# An antibody Fv against human glycine cleavage system H protein

The starting design is an antibody Fv, a paired VH and VL, modelled against the human mitochondrial glycine cleavage system H protein.

Target: SVRKFTEKHEWVTTENGIGTVGISNFAQEALGDVVYCSLPEVGTKLNKQDEFGALESVKAASELYSPLSGEVTEINEALAENPGLVNKSCYEDGWLIKMTLSNPSELDELMSEEAYEKYIKSIEE

Starting design: VH: QVQLVQSGAEVKKPGASVKVSCKAFGYTFSDYSYHWVRQAPGQGLEWVGWIYPDENITNYAQKFQGRVTMTRDTSISTAYMELSRLRSDDTAVYYCARFVASPLYLDIWGQGTMVTVSS VL: DIQMTQSPSSVSASVGDRVTIACRASESVLNFLNWYQQRPGKAPQLLIYAASSLQSGVPSRFSGSGSGTDFTLTINSLQPEDFATYYCQQSKRLSVTFGGGTKLEIK

Here is the predicted structure of the unmutated complex.
């Protein structure tokens, strides 16, 4: 599906009732080279906007917030040994978690890619 | 068998430096990162810092910034911690520990290296 | 840095007793909380990770609970080999921190 965004710079795409979550290019650039990821265990139940983990560079840390309510079904195991995938491939190989959607209507509350681009321009100015 | 073996006990005078080694056996050293943790006699565990050998990335506790250096030699599967300008309150057992990034814990610890700093 | 506070600092109990040890974080660590056992003269050993998951080989009498800022380690039916010091440790941040430890003494 199409990518949707939060104001906290998470993205989500959905396929067959499963959401894949990551951080935007804007967010990974602002954070810098990621060296540490704390991600939840599979089976963790999240409400929309719940903090679920953190990413850390040598200079800064960023908390991660769930774009949707649901249960974590998968974490990106590649980040354990290669956290820099978040920088190199934030929309593809650098995804963070996969989750079920306990309330699919929450997708309508998220920004489209176009809306997110406008939002980013508004906060840069 | 999988283990971490540290260098032997050291006695140092104030102002000197000490370098402790931590050699990995039974697994691929650079697949993991390593934390250094110390324990003063009768006291709890204190984080000193961390090294990711594959990319030679380090991070140190603020308390030790400017006095600690963590290095490695991947060809011999060994991590090092060097602490300079030693003082008596640096007397402690220094542990290296292998970090497992999923699910985020220290699973294998070295036996510890006693560093005694006395005048 | 996230401060970890353990209580009590020591506890004295008999074989067969149930013992609980508390750990409090200065800010939420979600479930990124581990427990270690350290026997006298030995390096620490992992008991529990992710707040409540038992490490392989750890007896089922050990259990962990909690999330966010408040965590508990429980030992049901204390055994003589459980005489040790126990530490909680957060791993939400790269700069991991430990609680001050709880020394368990058997009467």
């Amino acid at each position: 599906s199409v990518r949707k965004f939060t104001e906290k710079h998470e993205w989500v795409t959905t396929e067959n009732g499963i959401g894949t979550v990551g951080i935007s290019n804007f967010a990974q650039e602002a954070l810098g080279d990621v060296v540490y990821c704390s991600l939840p265990e599979v089976g963790t139940k999240l409400n929309k906007q719940d903090e679920f983990g953190a990413l850390e560079s040598v200079k800064a840390a960023s908390e991660l917030y769930s774009p949707l309510s649901g249960e974590v079904t998968e974490i990106n195991e590649a980040l354990a040994e290669n956290p820099g995938l978040v920088n190199k491939s934030c929309y593809e190989d650098g995804w963070l978690i996969k989750m079920t959607l306990s309330n699919p209507s929450e997708l309508d509350e998220l920004m489209s890619e176009e809306a997110y681009e406008k939002y980013i321009k508004s906060i840069e100015e | 068998q999988v283990q971490l073996v540290q260098s032997g006990a050291e006695v140092k005078k104030p102002g000197a430096s000490v370098k402790v080694s931590c050699k990995a056996f039974g697994y691929t050293f650079s697949d993991y990162s390593y934390h250094w943790v110390r324990q003063a006699p009768g006291q709890g565990l204190e984080w000193v810092g961390w090294i990711y050998p594959d990319e030679n990335i380090t991070n140190y506790a603020q308390k030790f910034q400017g006095r600690v250096t963590m290095t490695r030699d991947t060809s011999i599967s060994t991590a090092y911690m060097e602490l300079s300008r030693l003082r008596s309150d640096d007397t402690a057992v220094y542990y290296c520990a292998r970090f497992v990034a999923s699910p985020l814990y220290l699973d294998i610890w070295g036996q510890g290296t006693m560093v005694t700093v006395s005048s | 840095d996230i401060q970890m506070t353990q209580s009590p600092s020591s506890v004295s109990a008999s074989v067969g007793d149930r013992v609980t040890i508390a750990c409090r974080a200065s800010e939420s660590v979600l479930n990124f909380l581990n427990w270690y056992q350290q026997r006298p003269g030995k390096a620490p050993q992992l008991l529990i990770y992710a707040a409540s998951s038992l490490q392989s080989g750890v007896p089922s009498r050990f259990s962990g609970s909690g999330s966010g800022t408040d965590f508990t380690l429980t030992i049901n039916s204390l055994q003589p080999e459980d005489f040790a010091t126990y530490y909680c440790q957060q791993s939400k941040r790269l700069s991991v921190t430990f609680g001050g430890g709880t020394k368990l003494e058997i009467k």

All structures and binding changes here are computed by a model, not measured. Numbering is sequential along each chain, with no antibody scheme applied. Binder residues carry the label VH or VL, and unlabelled residues are the target's.

The Fv sits across the target strand running from Val35 to Ser38. In CDR-L3, VL Ser91, VL Lys92 and VL Leu94 make backbone hydrogen bonds to Tyr36, Ser38 and Glu56 respectively. VL Lys92 also forms a salt bridge with Glu51, as VL Arg93 does with Glu63. VH Phe99 and VH Leu104 rest against Tyr36, while VL Phe32 covers Ser38 and the following loop. Elsewhere, VH Tyr52 and VH Asp31 approach Glu81 in a target helix. This design is the first reference, the running best against which each candidate is compared.

1. There is reason to expect that VH Ser102Trp makes binding to the target much weaker. In the reference, this CDR-H3 serine hydrogen-bonds to Glu77. With tryptophan, the model cannot place the binder reliably, so there are no new contacts to read. The large indole ring may simply not fit where a small hydroxyl does. Serine stays.

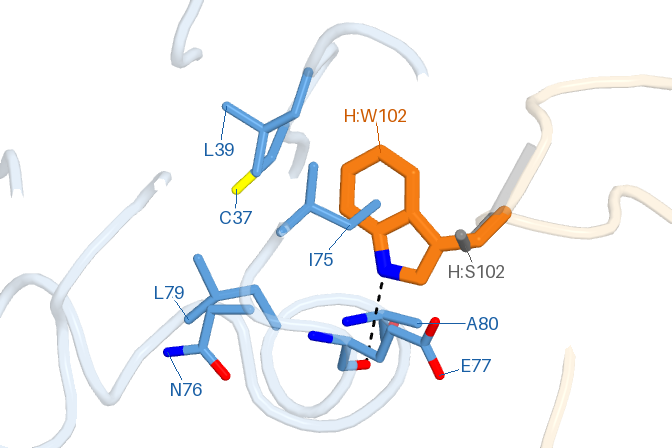
VH Ser102Trp is shown near Ile75, Glu77 and Ala80, with the old side chain gray, the new one orange and target residues blue. Each close-up shows one of several predicted models, with close polar atoms joined by dashes; a bond that most other predictions lack is treated as absent in the text.

2. Here's the takeaway for VH Ile57Met: predicted binding deteriorates. The CDR-H2 isoleucine lies against Val35, a pairing of branched hydrophobic side chains, whereas the methionine design has no dependable pose. Methionine is also hydrophobic, so the shape or stiffness of isoleucine probably matters. The swap is dropped.

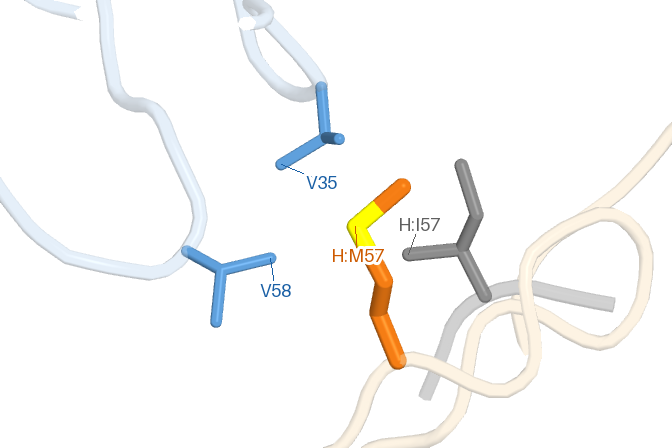
VH Ile57Met is shown with target Val35 and Val58.

3. Incorporating VL Arg93Val is predicted to reduce affinity sharply. The CDR-L3 arginine pairs with Glu63 on a target strand, and valine has neither the charge nor the reach to do so. The docking becomes uncertain, which suggests that the salt bridge helps fix the binder in place. Arginine is retained.

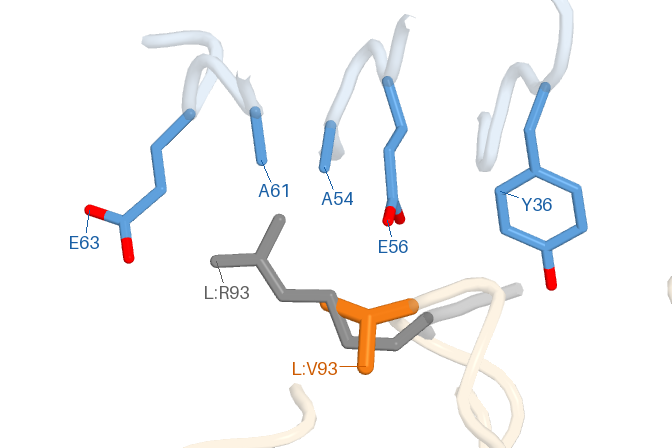
VL Arg93Val is shown with target Glu56, Ala61 and Glu63.

4. The combination of VH Tyr52Asn, VH Leu104Tyr and VL Leu94Ile seems to help predicted binding. Where leucine only touches Tyr36 and Ser38, VH Tyr104 lies along Cys37, Ser38 and Leu39 and hydrogen-bonds to the backbone of Cys37 and Leu39. VL Ile94 keeps the leucine's contacts and adds packing against Glu56. VH Asn52 gives up the tyrosine's bond to the Glu81 backbone, and VH Ser102 lets go of Glu77. The new tyrosine, offering both a ring and a hydroxyl, is a plausible source of the gain, but this candidate isolates no single swap. All three enter the reference.

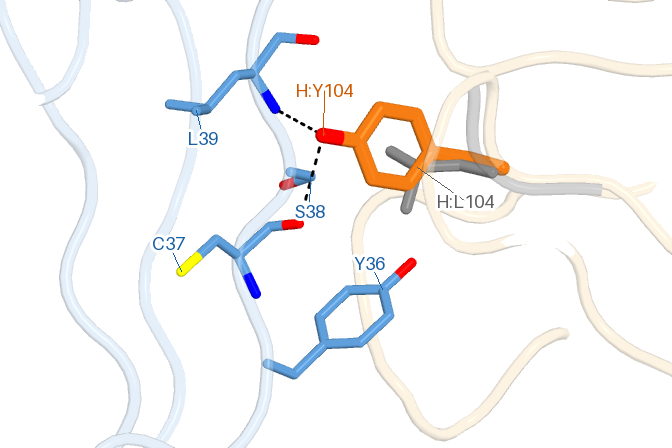
VH Leu104Tyr is shown with target Tyr36, Cys37, Ser38 and Leu39.

5. VH Asn56Asp can be expected to make binding neither stronger nor weaker. Neither side chain holds a lasting contact with the target from this CDR-H2 position, which probably explains why the added charge is tolerated. VH Tyr104 loses its hold on Cys37 and VH Asp31 no longer sits close to Glu81, with no clear net effect. The reference is unchanged.

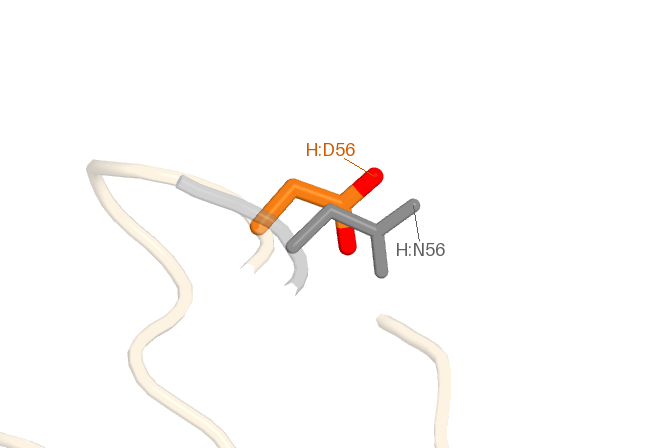
VH Asn56Asp is shown with no target residue close enough to draw.

6. For VH Tyr104Asn, the takeaway is that modelled binding deteriorates severely. Tyrosine spans Cys37 to Leu39 and bonds to their backbone, but with asparagine no trustworthy arrangement emerges. Although asparagine can form hydrogen bonds, it is probably too short to reach those partners and offers less packing surface than tyrosine or leucine. Tyrosine stays.

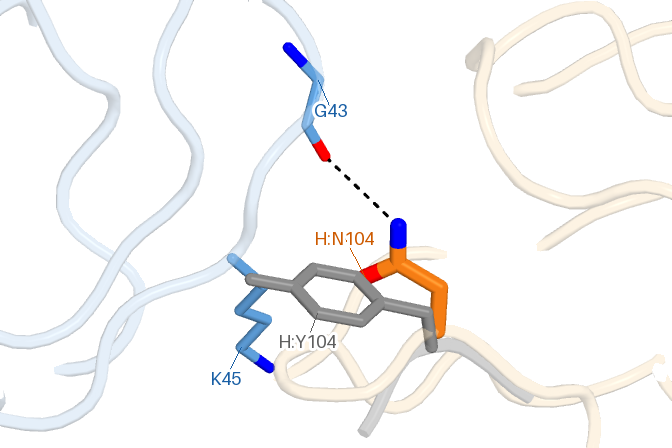
VH Tyr104Asn is shown with target Gly43 and Lys45, the old binder laid onto the new pose.

7. Incorporating VL Ser53Lys is predicted to boost affinity slightly. The CDR-L2 serine only grazes Glu41, which sits in a target loop. The longer, positively charged lysine lies against that glutamate and forms a salt bridge. The benefit may be modest because water competes for exposed charges. This candidate becomes the reference.

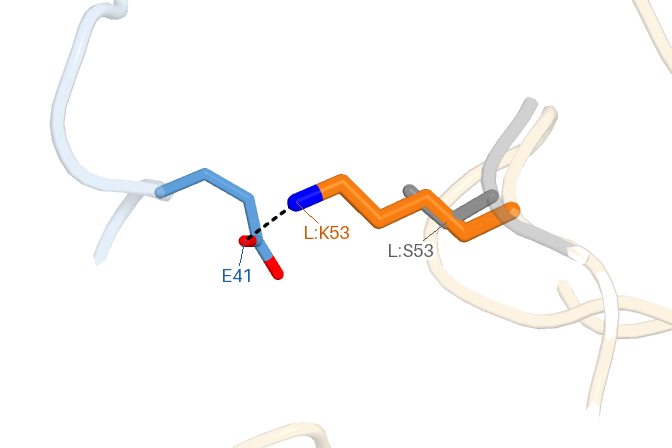
VL Ser53Lys is shown with target Glu41.

8. The VL Ile94Leu swap seems to do nothing to predicted binding. Restoring leucine preserves the Tyr36 contact and the backbone hydrogen bond to Glu56, while packing against Glu56 disappears, as does the contact between VL Ala50 and Glu41. Either isomer appears to serve, suggesting that candidate 4 owes more to its VH swaps. The reference keeps isoleucine.

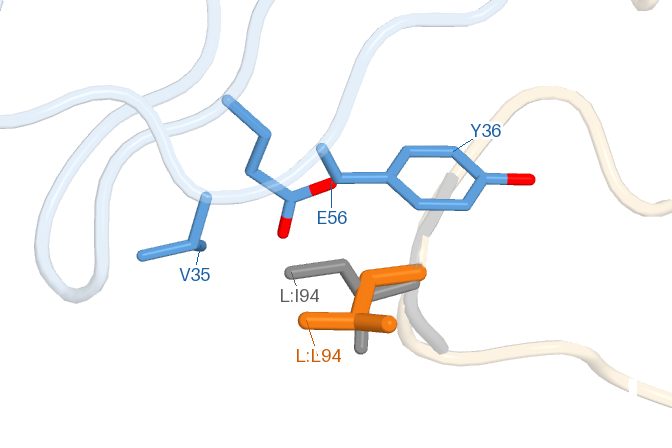
VL Ile94Leu is shown with target Val35, Tyr36 and Glu56.

9. There is reason to expect that VH Trp50Met makes binding stronger. The CDR-H2 tryptophan rests on Val35, while methionine has no consistent target contact. VH Tyr104 also loses its bond to the Cys37 backbone. These losses do not explain the gain, though a slimmer side chain might let its neighbours settle more comfortably. Methionine is carried forward.

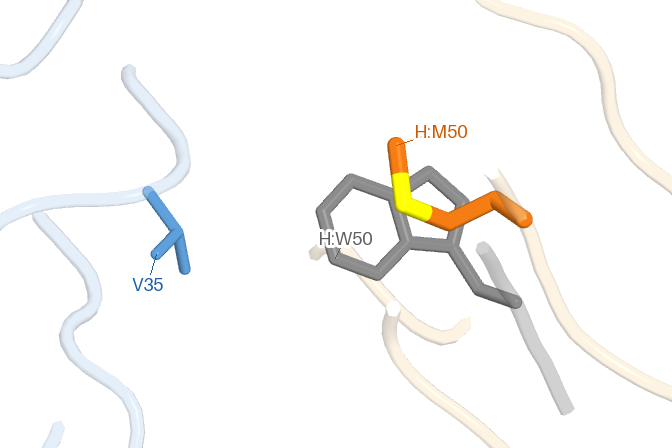
VH Trp50Met is shown with target Val35.

10. Here's the takeaway for VL Ser91Trp: computed binding deteriorates. Tryptophan keeps the serine's backbone bond to Tyr36 and adds packing against Ser38 and Leu39, and some VH contacts appear at Ile75 and Glu81. However, VH Phe99 leaves Tyr36, and VH Tyr104 loses its Cys37 packing and its bond to the Leu39 backbone. The indole seems to compete for a surface that CDR-H3 already uses. Serine stays.

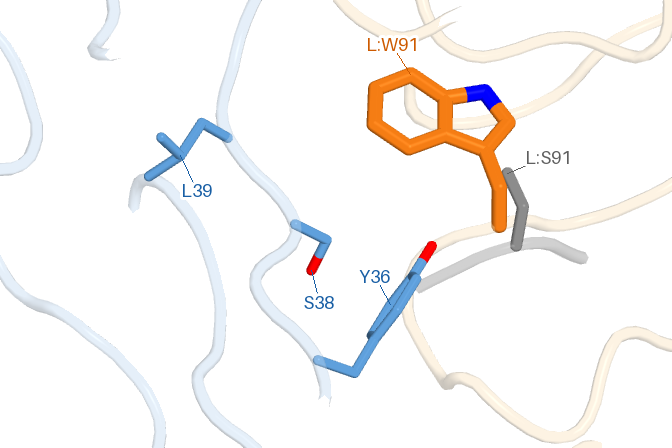
VL Ser91Trp is shown with target Tyr36, Ser38 and Leu39.

11. Incorporating VH Asn52Tyr, VH Tyr104His and VL Ile94Lys is predicted to reduce affinity greatly. VH Tyr52 replaces glancing contacts with bonds to the backbone of Glu81 and Asn82, and VL Lys94 adds a salt bridge to Glu56. VH His104 bonds to the backbone of Cys37 and Leu39 but no longer packs against them, and VL Lys53 loses its salt bridge. Those losses may outweigh the new polar contacts, which must pay for shedding water, but no single swap can be blamed. None is kept.

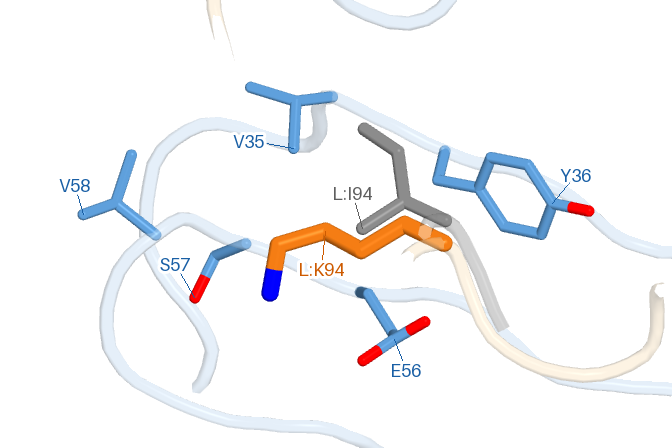
VL Ile94Lys is shown with target Val35, Tyr36 and Glu56.

12. The VH Asp54Asn swap seems to help modelled binding. In the reference, this CDR-H2 aspartate puts a negative charge close to the negative Glu81. Asparagine is similar in shape but neutral, and it settles against Glu81, hydrogen-bonding to that residue's backbone and to Asn82. Relief of charge repulsion is a likely reason for the gain. This is the new reference.

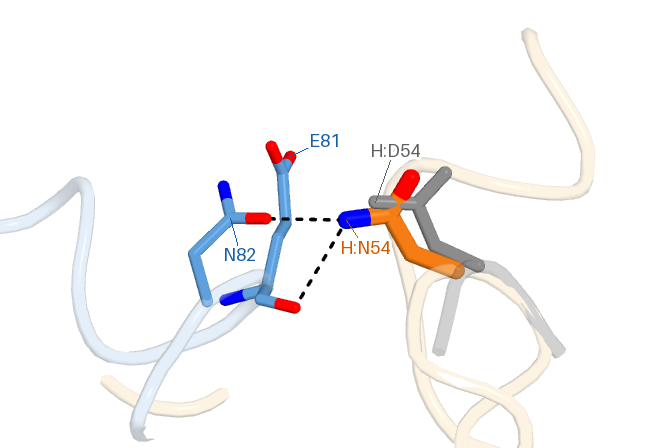
VH Asp54Asn is shown with target Glu81 and Asn82.

13. VH Tyr104Glu can be expected to make binding far weaker. The reference tyrosine covers Ser38 and Leu39 and bonds to the Leu39 backbone, whereas the glutamate design finds no convincing placement. A carboxylate cannot donate a hydrogen bond, and burying it against an already acidic target is probably costly. The swap is discarded.

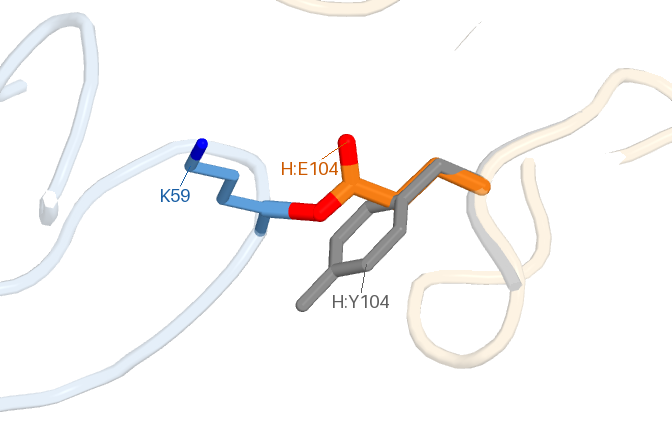
VH Tyr104Glu is shown with target Lys59, the old binder laid onto the new pose.

14. The takeaway for VH Asp31Ser is that predicted binding deteriorates slightly. In CDR-H1, serine replaces a like-charge approach to Glu81 with a hydrogen bond, which looks favorable locally. Elsewhere, VH contacts appear at Ala80 and Ile75, while VL Lys53 stops packing against Glu41 and VL Ile94 leaves Val35. The contacts give no clear account of the small loss. Aspartate remains.

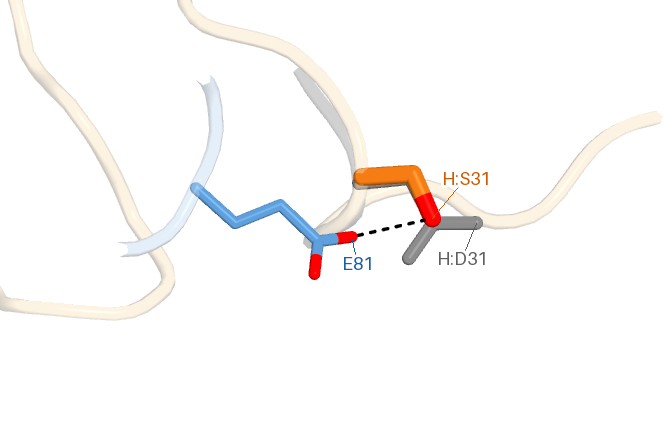
VH Asp31Ser is shown with target Glu81.

15. Incorporating VH Met50Trp, VH Glu55Arg and VL Ile94Leu is expected to reduce affinity. The restored tryptophan only brushes Val35, and leucine gives up packing against Val35 and Glu56. VH Glu55 lies against Asn82 and Pro83, while arginine there bonds to Asn82 and the Glu81 backbone. Meanwhile, VH Asn52 and VH Asn54 lose their own bonds to that backbone. Candidates 8 and 9 make tryptophan a likelier cause than leucine, but arginine's share is unknown. The reference stands.

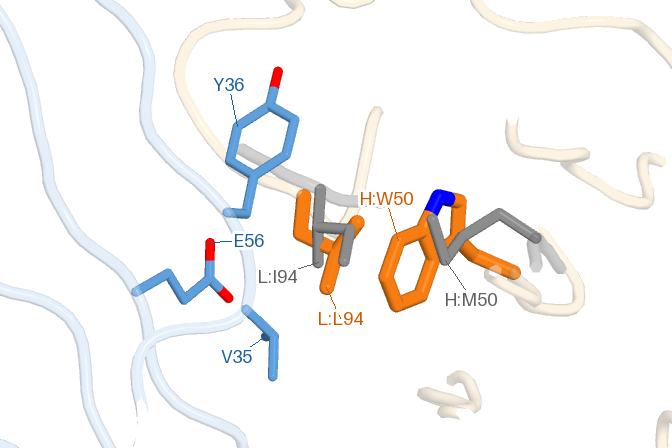
VL Ile94Leu and VH Met50Trp are shown with target Val35, Tyr36 and Glu56.

16. The VH Tyr104Gln swap seems to hurt predicted binding slightly. Glutamine preserves the Ser38 contact and the bond to the Leu39 backbone, and adds hydrogen bonds to Tyr36 and Ser38, but loses packing against Leu39. Being longer than asparagine and, unlike glutamate, a neutral donor, it plausibly does much of the tyrosine's job while lacking the broad ring. Tyrosine is retained.

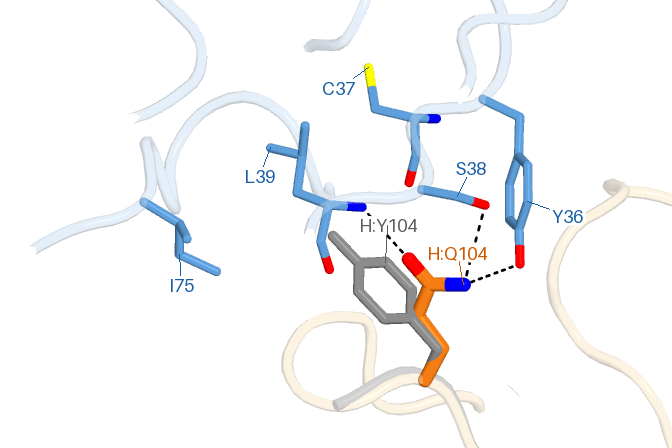
VH Tyr104Gln is shown with target Tyr36, Ser38 and Leu39.

17. There is reason to expect that VH Asn54Ala leaves binding about the same. Alanine only skims Glu81, and the asparagine's hydrogen bonds to Glu81 and Asn82 are gone. That they can go so cheaply suggests that candidate 12 gains mainly by removing a negative charge. The reference keeps asparagine.

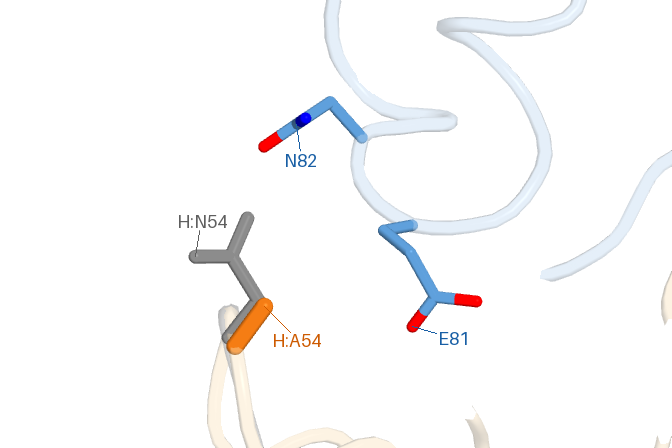
VH Asn54Ala is shown with target Glu81 and Asn82.

18. Here's the takeaway for VH Asn52Met, VL Phe32Asn and VL Lys92Trp together: modelled binding deteriorates sharply. VL Asn32 loses the phenylalanine's packing against Ser38, Leu39 and Gly53. VL Trp92 keeps the backbone bond to Ser38 and covers more surface, but forfeits the Glu51 salt bridge. VH Met52 trades a bond to the Glu81 backbone for contact with Tyr36 and Pro83, and VH Asn54 disengages. Any of these losses could contribute, and none of the swaps is kept.

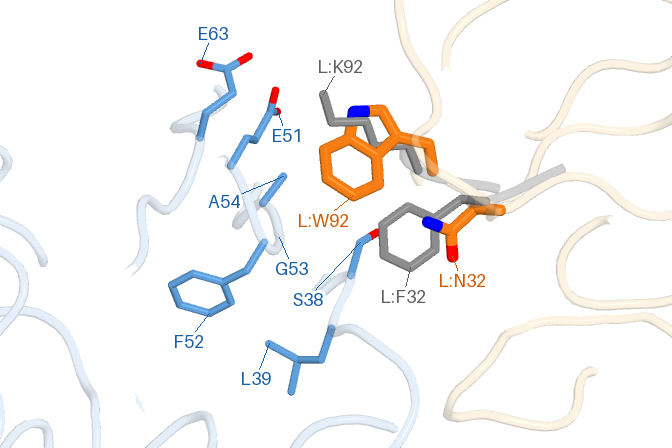
VL Lys92Trp and VL Phe32Asn are shown with target Ser38, Leu39, Glu51 and Gly53.

The best design overall is candidate 12, carrying VH Trp50Met, VH Tyr52Asn, VH Asp54Asn, VH Leu104Tyr, VL Ser53Lys and VL Leu94Ile. It is predicted to bind far better than the starting design, and its interface is modelled with confidence.

Final design: VH: QVQLVQSGAEVKKPGASVKVSCKAFGYTFSDYSYHWVRQAPGQGLEWVGMINPNENITNYAQKFQGRVTMTRDTSISTAYMELSRLRSDDTAVYYCARFVASPYYLDIWGQGTMVTVSS VL: DIQMTQSPSSVSASVGDRVTIACRASESVLNFLNWYQQRPGKAPQLLIYAASKLQSGVPSRFSGSGSGTDFTLTINSLQPEDFATYYCQQSKRISVTFGGGTKLEIK

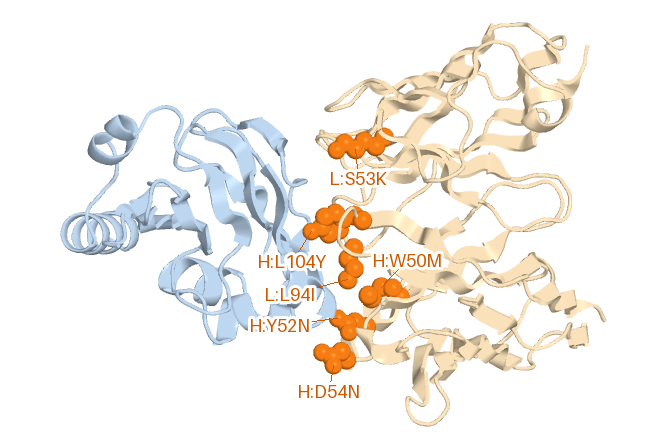
The whole final complex is shown with the target pale blue, the binder pale orange and the side chains that differ from the start as orange spheres.

Against this target, the predictions favor a binder that covers Val35 to Leu39 with close packing and backbone hydrogen bonds. VH position 104 does best with tyrosine, which supplies both. Glutamine comes close, while asparagine and glutamate fare very badly. The favored design surrounds it with aromatic VH Phe99 and VL Phe32, though neither is tested alone, and keeps branched hydrophobic residues at VH position 57 and VL position 94.

The predictions also favor positive side chains facing the target's glutamates: VL Arg93 at Glu63, VL Lys53 at Glu41 and, less certainly, VL Lys92 at Glu51. VH position 54 is better neutral beside Glu81, although removing the charge of VH Asp31 does not help. Tryptophan is best avoided at VH positions 50 and 102 and VL position 91, where the model prefers methionine at the first and small serines at the others.